# Designing a minibinder for a recombinase family protein

The target is a recombinase family protein from a Planctomycetaceae bacterium.

Target sequence: MNHKQPIRPAIYVRASSKGPVGTGAIASQVDALRARIRQDDLVLEGSFCFIDEGASGISSHRPALDRLRDQVAMGAVDRIYVHSPDRLAWNRDDYVLIIDDFQHFGIEIIFIDQALKGGPVEKPL

Starting binder: DPAKEFKKEVLKAKRENEGNLADHFLIAYPNLREKAYEEGDLIKVEFLRKGVYEILFLYNKGKVKTIEEAVEIMKEKNKEYAKFLKENQ

Here is the predicted structure of the unmutated complex.
Amino acid sequence: MNHKQPIRPAIYVRASSKGPVGTGAIASQVDALRARIRQDDLVLEGSFCFIDEGASGISSHRPALDRLRDQVAMGAVDRIYVHSPDRLAWNRDDYVLIIDDFQHFGIEIIFIDQALKGGPVEKPL
Amino acid sequence: DPAKEFKKEVLKAKRENEGNLADHFLIAYPNLREKAYEEGDLIKVEFLRKGVYEILFLYNKGKVKTIEEAVEIMKEKNKEYAKFLKENQ
């Protein structure tokens, strides 16, 4: 009854283009994710806002995602908020690899676009 | 050999930085990851990641006390991942 550790959230945002369109898309995602975190009665530390700009569908290097995954591996994150699965991963194979690691570390992932996407959304174990 | 490169880089991180063992892992791994990205070796990035993330997972449970223990964990995880890739060709 006394306490559990507070849930420590992080957000991940990705936009494929730079400039005013990309900047606006990033700001819109950040605002929506922050609003959902407030709705969940959680506090987001500024250092746990991970953003990849200009990361087009070409693949490969997502340095902010890499840093987020490192923080997860260090045990610094309990829940990750993302707009939709396509913001997190390039394709199905990439998605499976990322999700497997997050599940290994006990991370809950919230996709705020929620049209009941993805497989079962399990409660924290 | 990712495990050999990892050991070398962790020892370098320990010589050059204060902090605990996990701090040194998280200096060494991003350095090696960047080198692998520069070489275009995405497979190596995954071997390093699988190894390091298992090391950190066990470290957080108090089960990794030395660099040698971490290196052995990476070797075992790398064997496991290599087997997985071969079986899923």
């Amino acid at each position: 009854m006394n306490h559990k550790q507070p849930i420590r959230p992080a957000i991940y945002v990705r936009a494929s283009s730079k400039g005013p369109v990309g900047t606006g898309a990033i700001a819109s995602q950040v605002d929506a994710l922050r609003a959902r975190i407030r709705q969940d009665d959680l506090v987001l530390e500024g250092s746990f806002c991970f953003i990849d700009e200009g990361a087009s569908g070409i693949s490969s290097h997502r340095p902010a995602l890499d840093r987020l995954r490192d923080q997860v591996a260090m045990g610094a994150v309990d829940r990750i908020y993302v707009h939709s699965p396509d913001r997190l991963a390039w394709n199905r194979d990439d998605y499976v690899l990322i999700i497997d690691d997050f599940q290994h570390f006990g991370i809950e992932i919230i996709f705020i676009d929620q049209a009941l996407k993805g497989g079962p959304v399990e409660k924290p174990l | 050999d990712p495990a050999k490169e990892f050991k070398k880089e962790v020892l370098k991180a320990k010589r050059e930085n204060e902090g605990n063992l996990a701090d040194h892992f998280l200096i060494a791994y991003p350095n090696l990851r960047e080198k692998a990205y520069e070489e275009g070796d995405l497979i190596k990035v995954e071997f390093l990641r699988k190894g390091v993330y298992e090391i950190l997972f066990l470290y957080n449970k108090g089960k990794v006390k030395t660099i040698e223990e971490a290196v052995e964990i990476m070797k075992e995880k790398n064997k496991e991942y290599a087997k997985f890739l071969k079986e899923n060709q």

None of these binders has been made or assayed, so every structure and outcome here is computed.

## Step 1

Does K50E+L56I+G62R compromise binding relative to the starting binder? In the binder's third helix, K50 forms a salt bridge with target D101 and L56 rests against target A73. G62 sits in a loop with no lasting target contact.

Prediction: Yes, severely. The variant cannot be placed reliably on the target. E50 would face D101 with the same charge, a plausible cause, though the other mutations may contribute.

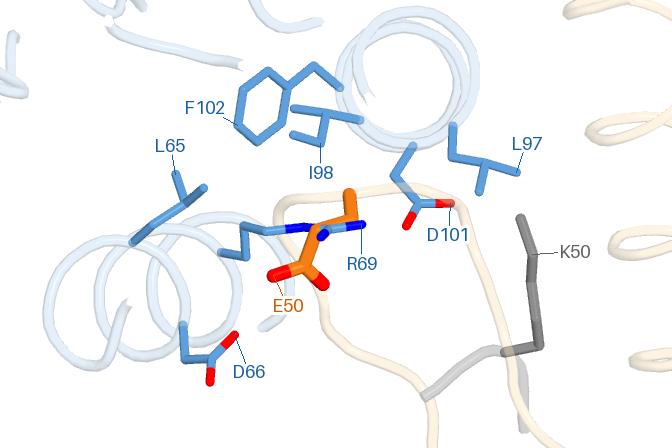
K50E overlaid on the starting pose near target R69, L97 and D101, with the old side chain gray, the new one orange and target residues blue. Here and below, any dashes link polar atoms that lie close in one sampled model; the text counts only contacts that most of the models share.

## Step 2

What's the effect of F57Y on binding? Binder F57, in helix 3, lies against target H104 and F105.

Prediction: Neutral. Y57 keeps both contacts, suggesting that the ring does the work and the hydroxyl adds little. F57 stays.

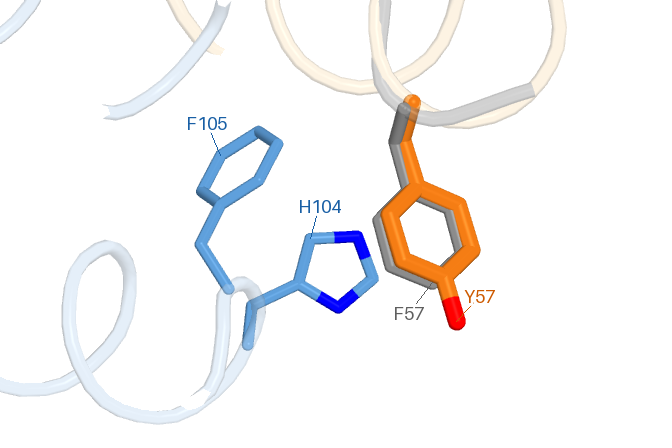
F57Y beside target H104 and F105.

## Step 3

Which direction does affinity move with L26P+R49Q+K50E? Binder L26, in helix 2, touches target D70 and M74. R49, in helix 3, pairs with target D66 and lies along the like-charged R69, while K50 pairs with target D101.

Prediction: Sharply downward. No dependable complex emerges. Proline may distort helix 2, and the other mutations remove positive charges facing target aspartates.

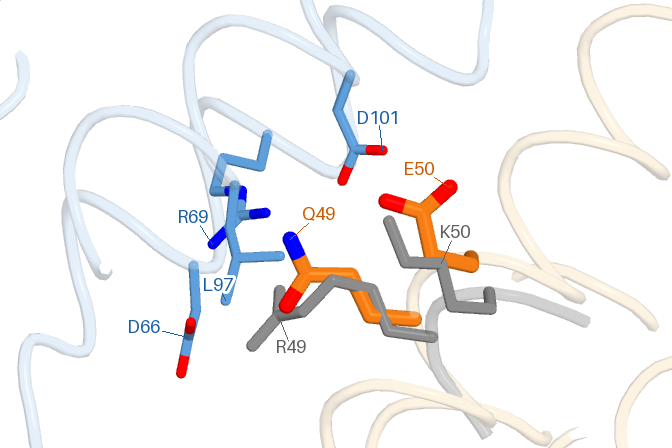
R49Q+K50E overlaid on the starting pose near target D66, R69 and D101.

## Step 4

Does P30H+E34L+N60T compromise binding? In binder helix 2, P30 grazes target D70 and E34 grazes target H61. In helix 3, N60 hydrogen-bonds to the backbone of target A73.

Prediction: Yes, badly. H30 gains a hydrogen bond to D70, but L34 and T60 hold no lasting contact. Binder R33 loses its salt bridge to target D66, and binder L56 leaves A73. These losses probably outweigh the gains, which include binder Y37 resting on D66 and binder E46 pairing with target R69.

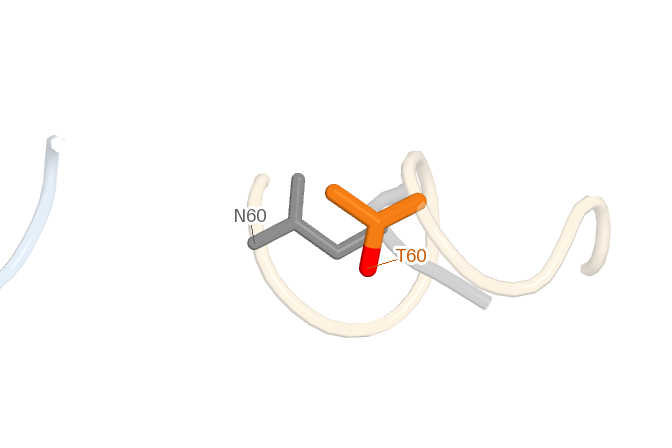
N60T, with the old binder overlaid on the new pose and no target residue near enough to draw.

## Step 5

What's the effect of E34N+F57Q+N60H on binding? Binder E34 skims target H61, F57 covers target H104 and F105, and N60 bonds to the target's A73 backbone.

Prediction: Strongly negative. The binder's placement becomes uncertain. Removing the ring at 57 and the amide at 60 could loosen this end of helix 3, but no mutation can be singled out.

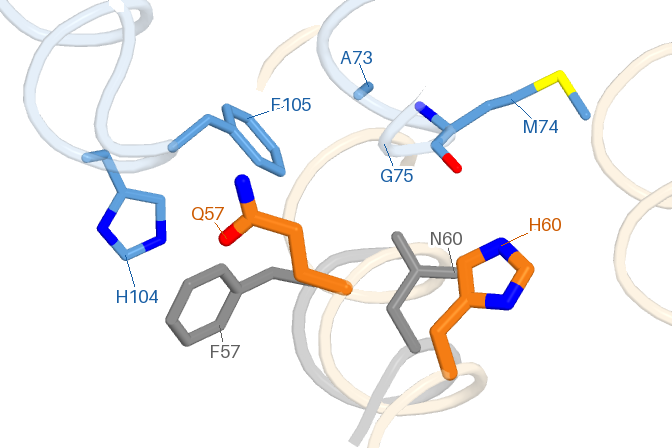
F57Q+N60H overlaid on the starting pose near target A73, H104 and F105.

## Step 6

Which direction does affinity move with N17Y+Y29F+I55V? Binder N17, in a loop, and I55, in helix 3, have no persistent target contact. Y29, in helix 2, just brushes target D70.

Prediction: Upward. F29 still only brushes D70, and Y17 and V55 do not engage the target, so the contacts leave the gain unexplained. All three mutations are carried into the running best.

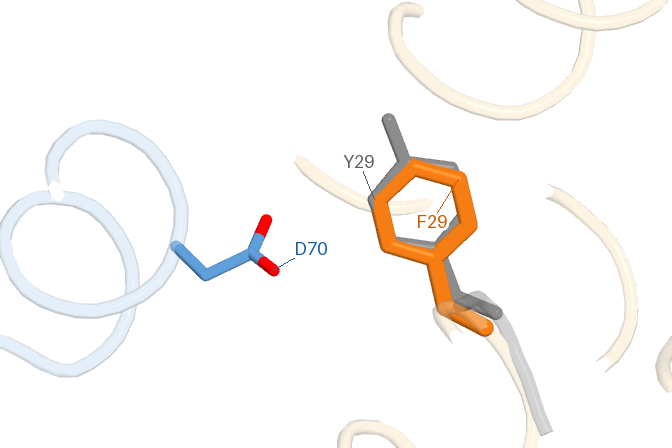
Y29F beside target D70.

## Step 7

Does F57N compromise binding relative to the running best? Binder F57 sets its ring against target H104 and F105.

Prediction: Yes, it compromises it. N57 still touches both and hydrogen-bonds to H104, but binder E54 loses its own bond to that histidine. Given that tyrosine is tolerated, this patch seems to prefer a broad aromatic surface to a small amide.

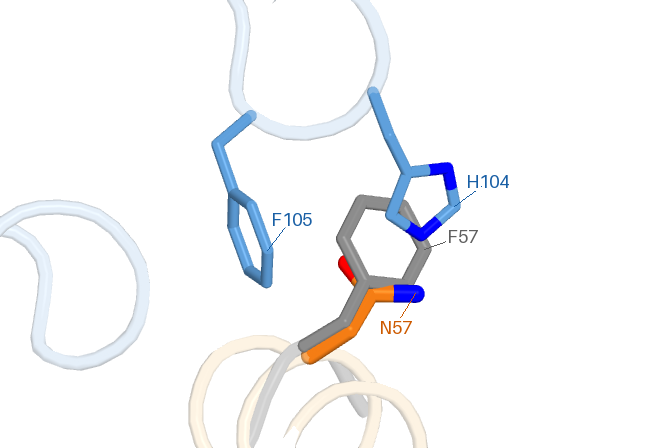
F57N beside target H104 and F105.

## Step 8

What's the effect of L26A+Y37L+R49E on binding? Binder L26 meets target D70 and M74. Y37, in helix 2, leans on target H61 and hydrogen-bonds to target D66, which also pairs with binder R49.

Prediction: Heavily negative. No trustworthy binding arrangement is found. Alanine offers M74 less nonpolar surface, leucine cannot hydrogen-bond through its side chain, and glutamate would repel D66. Any of these could matter.

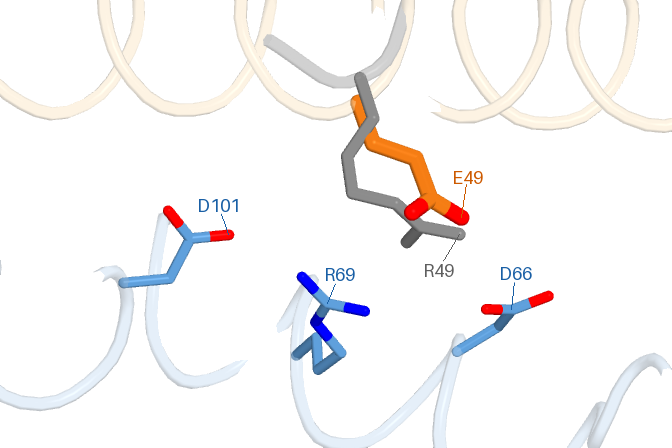
R49E overlaid on the running best's pose near target D66, R69 and D101.

## Step 9

Which direction does affinity move with P30Q? Binder P30, in helix 2, makes only glancing contact with target D70.

Prediction: Upward. Q30 hydrogen-bonds to D70, and binder A22 and L56 now reach target M74. Glutamine supplies a donor for the aspartate and may also let the helix settle better than proline does. H30 bonds to D70 too in step 4, where the accompanying mutations obscure its effect. P30Q joins the running best.

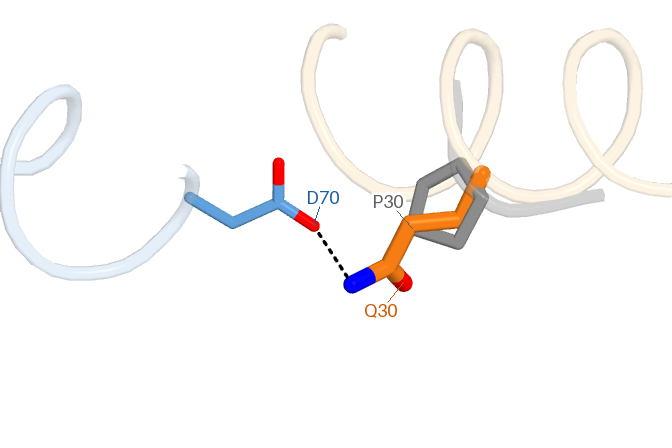
P30Q beside target D70.

## Step 10

Does A22M+R33K+Y37K compromise binding? All lie in binder helix 2. A22 touches target M74, R33 forms salt bridges with target D66 and D70, and Y37 rests on target H61 and D66, hydrogen-bonding to the latter.

Prediction: Yes, greatly. K33 keeps the salt bridges and K37 pairs with D66, but the H61 contact disappears and M22 leaves M74. Binder L26, L56 and N60 lose their contacts with target D70, M74 and A73, respectively. Binder E46 pairs with target R69 and binder Y53 reaches target D101, apparently without compensating. The bulkier M22 may unseat the binder, though it is not tested alone.

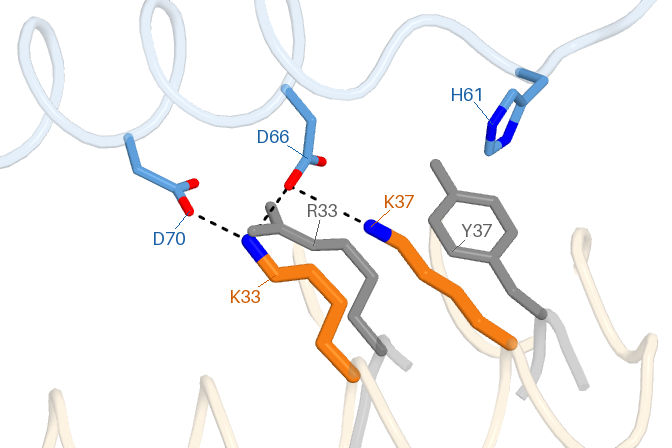
R33K+Y37K near target H61, D66 and D70.

## Step 11

What's the effect of R33P+Y53I+N60Q on binding? Binder R33 pairs with target D66 and D70. Y53, in helix 3, nestles among target R69, D70, A73 and F105, hydrogen-bonding to D70's side chain and backbone. N60 bonds to the A73 backbone.

Prediction: Very negative. The model cannot settle on a complex. Proline removes a charge and may bend helix 2, isoleucine lacks tyrosine's ring and hydroxyl, and glutamine lengthens the amide's reach. Their effects cannot be separated.

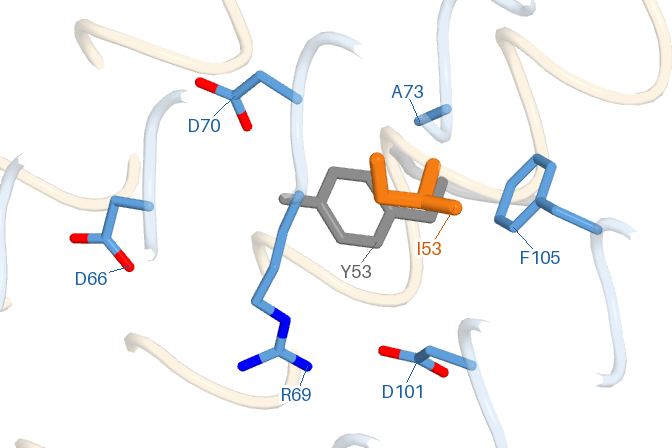
Y53I overlaid on the running best's pose near target R69, D70, A73 and F105.

## Step 12

Which direction does affinity move with Y37F? Binder Y37 lies against target H61 and D66 and hydrogen-bonds to D66.

Prediction: Nowhere; it stays about level. F37 keeps H61 but gives up D66. The hydroxyl looks dispensable, perhaps because binder R33 and R49 already engage that aspartate. Y37 stays.

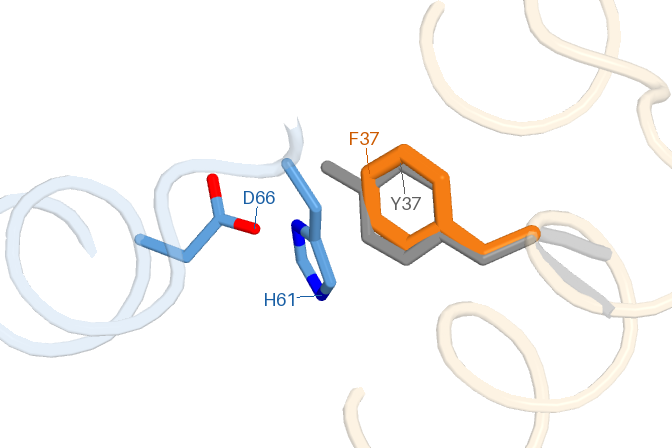
Y37F beside target H61 and D66.

## Step 13

Does R49A compromise binding? Binder R49 forms a salt bridge with target D66 while lying along target R69.

Prediction: Yes, it weakens it. A49 loses the salt bridge and scarcely reaches R69, and binder Y53 loses its bond to the target's D70 backbone. Arginine's pairing with D66 seems worth the cost of a nearby like charge.

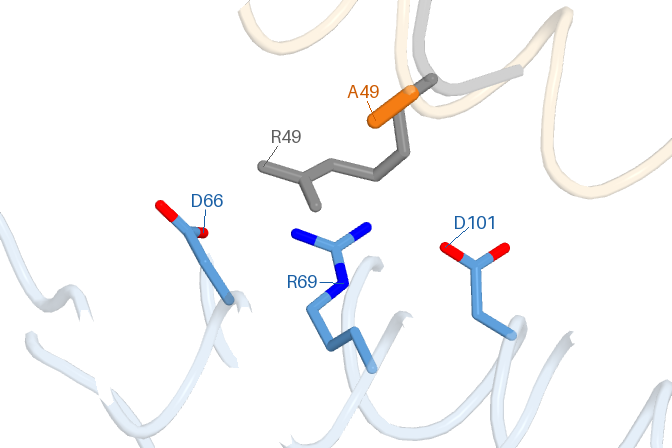
R49A near target D66, R69 and D101.

## Step 14

What's the effect of R49F on binding? Binder R49 again starts out paired with target D66 and alongside target R69.

Prediction: Strongly negative. F49 touches both residues but forms no salt bridge. It fares worse than alanine, possibly because a bulky nonpolar ring shields these charged groups from water without offering them a partner.

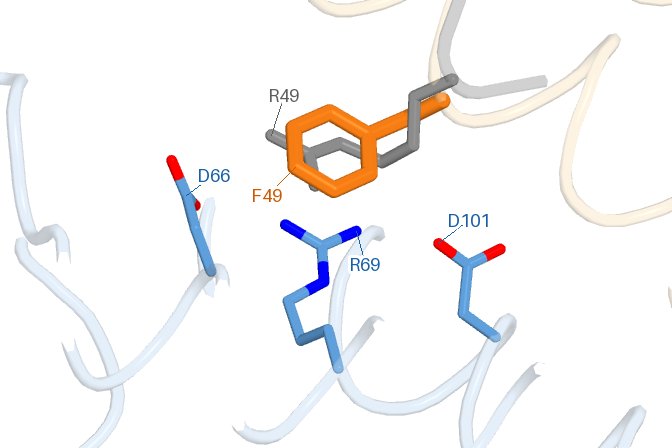
R49F near target D66, R69 and D101.

## Step 15

Which direction does affinity move with F6Y+A22L+Q30R? Binder F6, in helix 1, has no regular target contact. A22 touches target M74, and Q30 hydrogen-bonds to target D70.

Prediction: Steeply downward. R30 forms a salt bridge with D70 and binder E46 meets target L97, but L22 only skims M74 and Y6 remains uninvolved. Binder L26, L56 and N60 lose the same contacts as in step 10. Both steps enlarge residue 22, which suggests crowding near M74 without proving it.

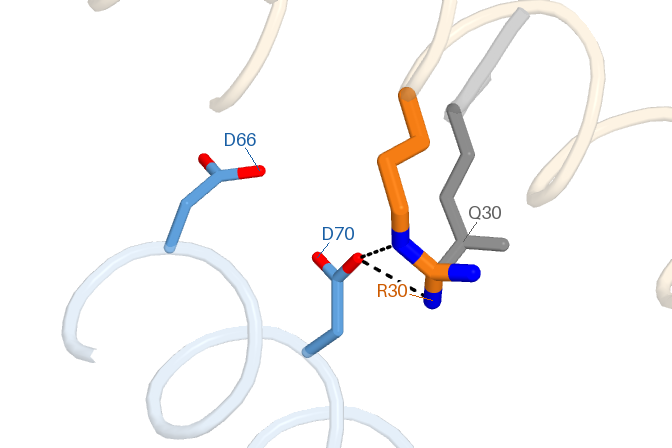
Q30R near target D66 and D70.

## Step 16

Does K50R compromise binding? Binder K50 forms a salt bridge with target D101.

Prediction: No, it roughly matches the running best. R50 keeps the bridge and binder E46 gains contact with target L97, but R50 also approaches the positive target R69. These effects may cancel. K50 stays.

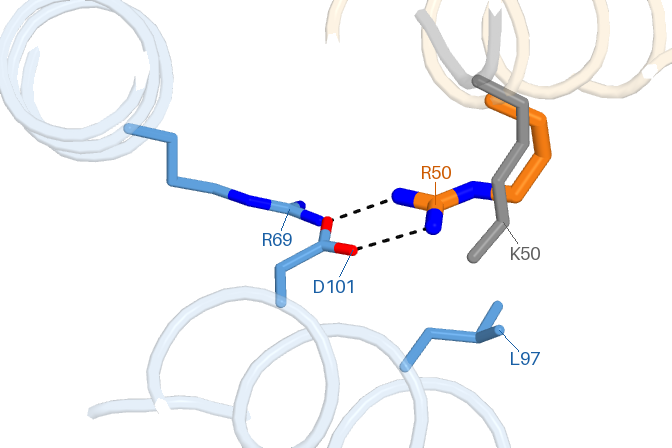
K50R near target R69, L97 and D101.

## What does this target want from a binder?

The best design carries N17Y+Y29F+P30Q+I55V. It is predicted to bind far better than the starting binder, with a confidently modelled interface.

Final binder: DPAKEFKKEVLKAKREYEGNLADHFLIAFQNLREKAYEEGDLIKVEFLRKGVYEVLFLYNKGKVKTIEEAVEIMKEKNKEYAKFLKENQ

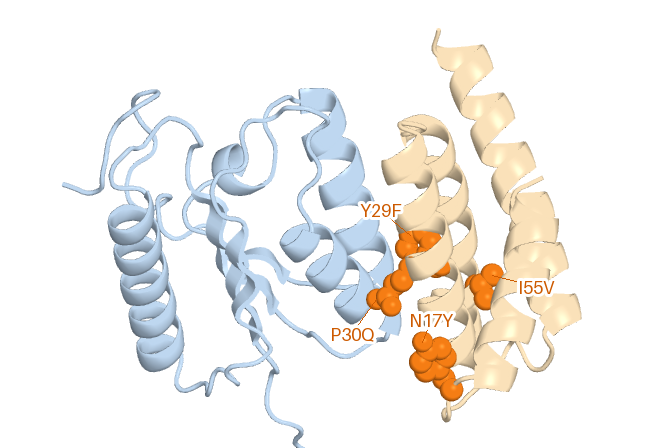
The final complex, with the target pale blue, the binder pale orange and side chains that differ from the start as orange spheres.

The predictions favor positive side chains on binder helices 2 and 3 facing the target's aspartates: R33 at D66 and D70, R49 at D66, and lysine or arginine at 50 facing D101. Glutamine at 30, donating a hydrogen bond to D70, is the only improvement traced to a single mutation.

They also favor aromatic rings. Binder Y53 occupies the center, among target R69, D70, A73 and F105, although it is never changed alone. Either phenylalanine or tyrosine serves at 37, against target H61, and at 57, against target H104 and F105. Binder A22, L26 and L56 gather around target M74, while binder E54 bonds to H104 and N60 to the A73 backbone.

Single mutations argue against alanine or phenylalanine at binder position 49 and asparagine at 57. Combined mutations warn, less conclusively, against acidic residues at 49 or 50, bulk at 22, new prolines in helix 2 and replacing N60.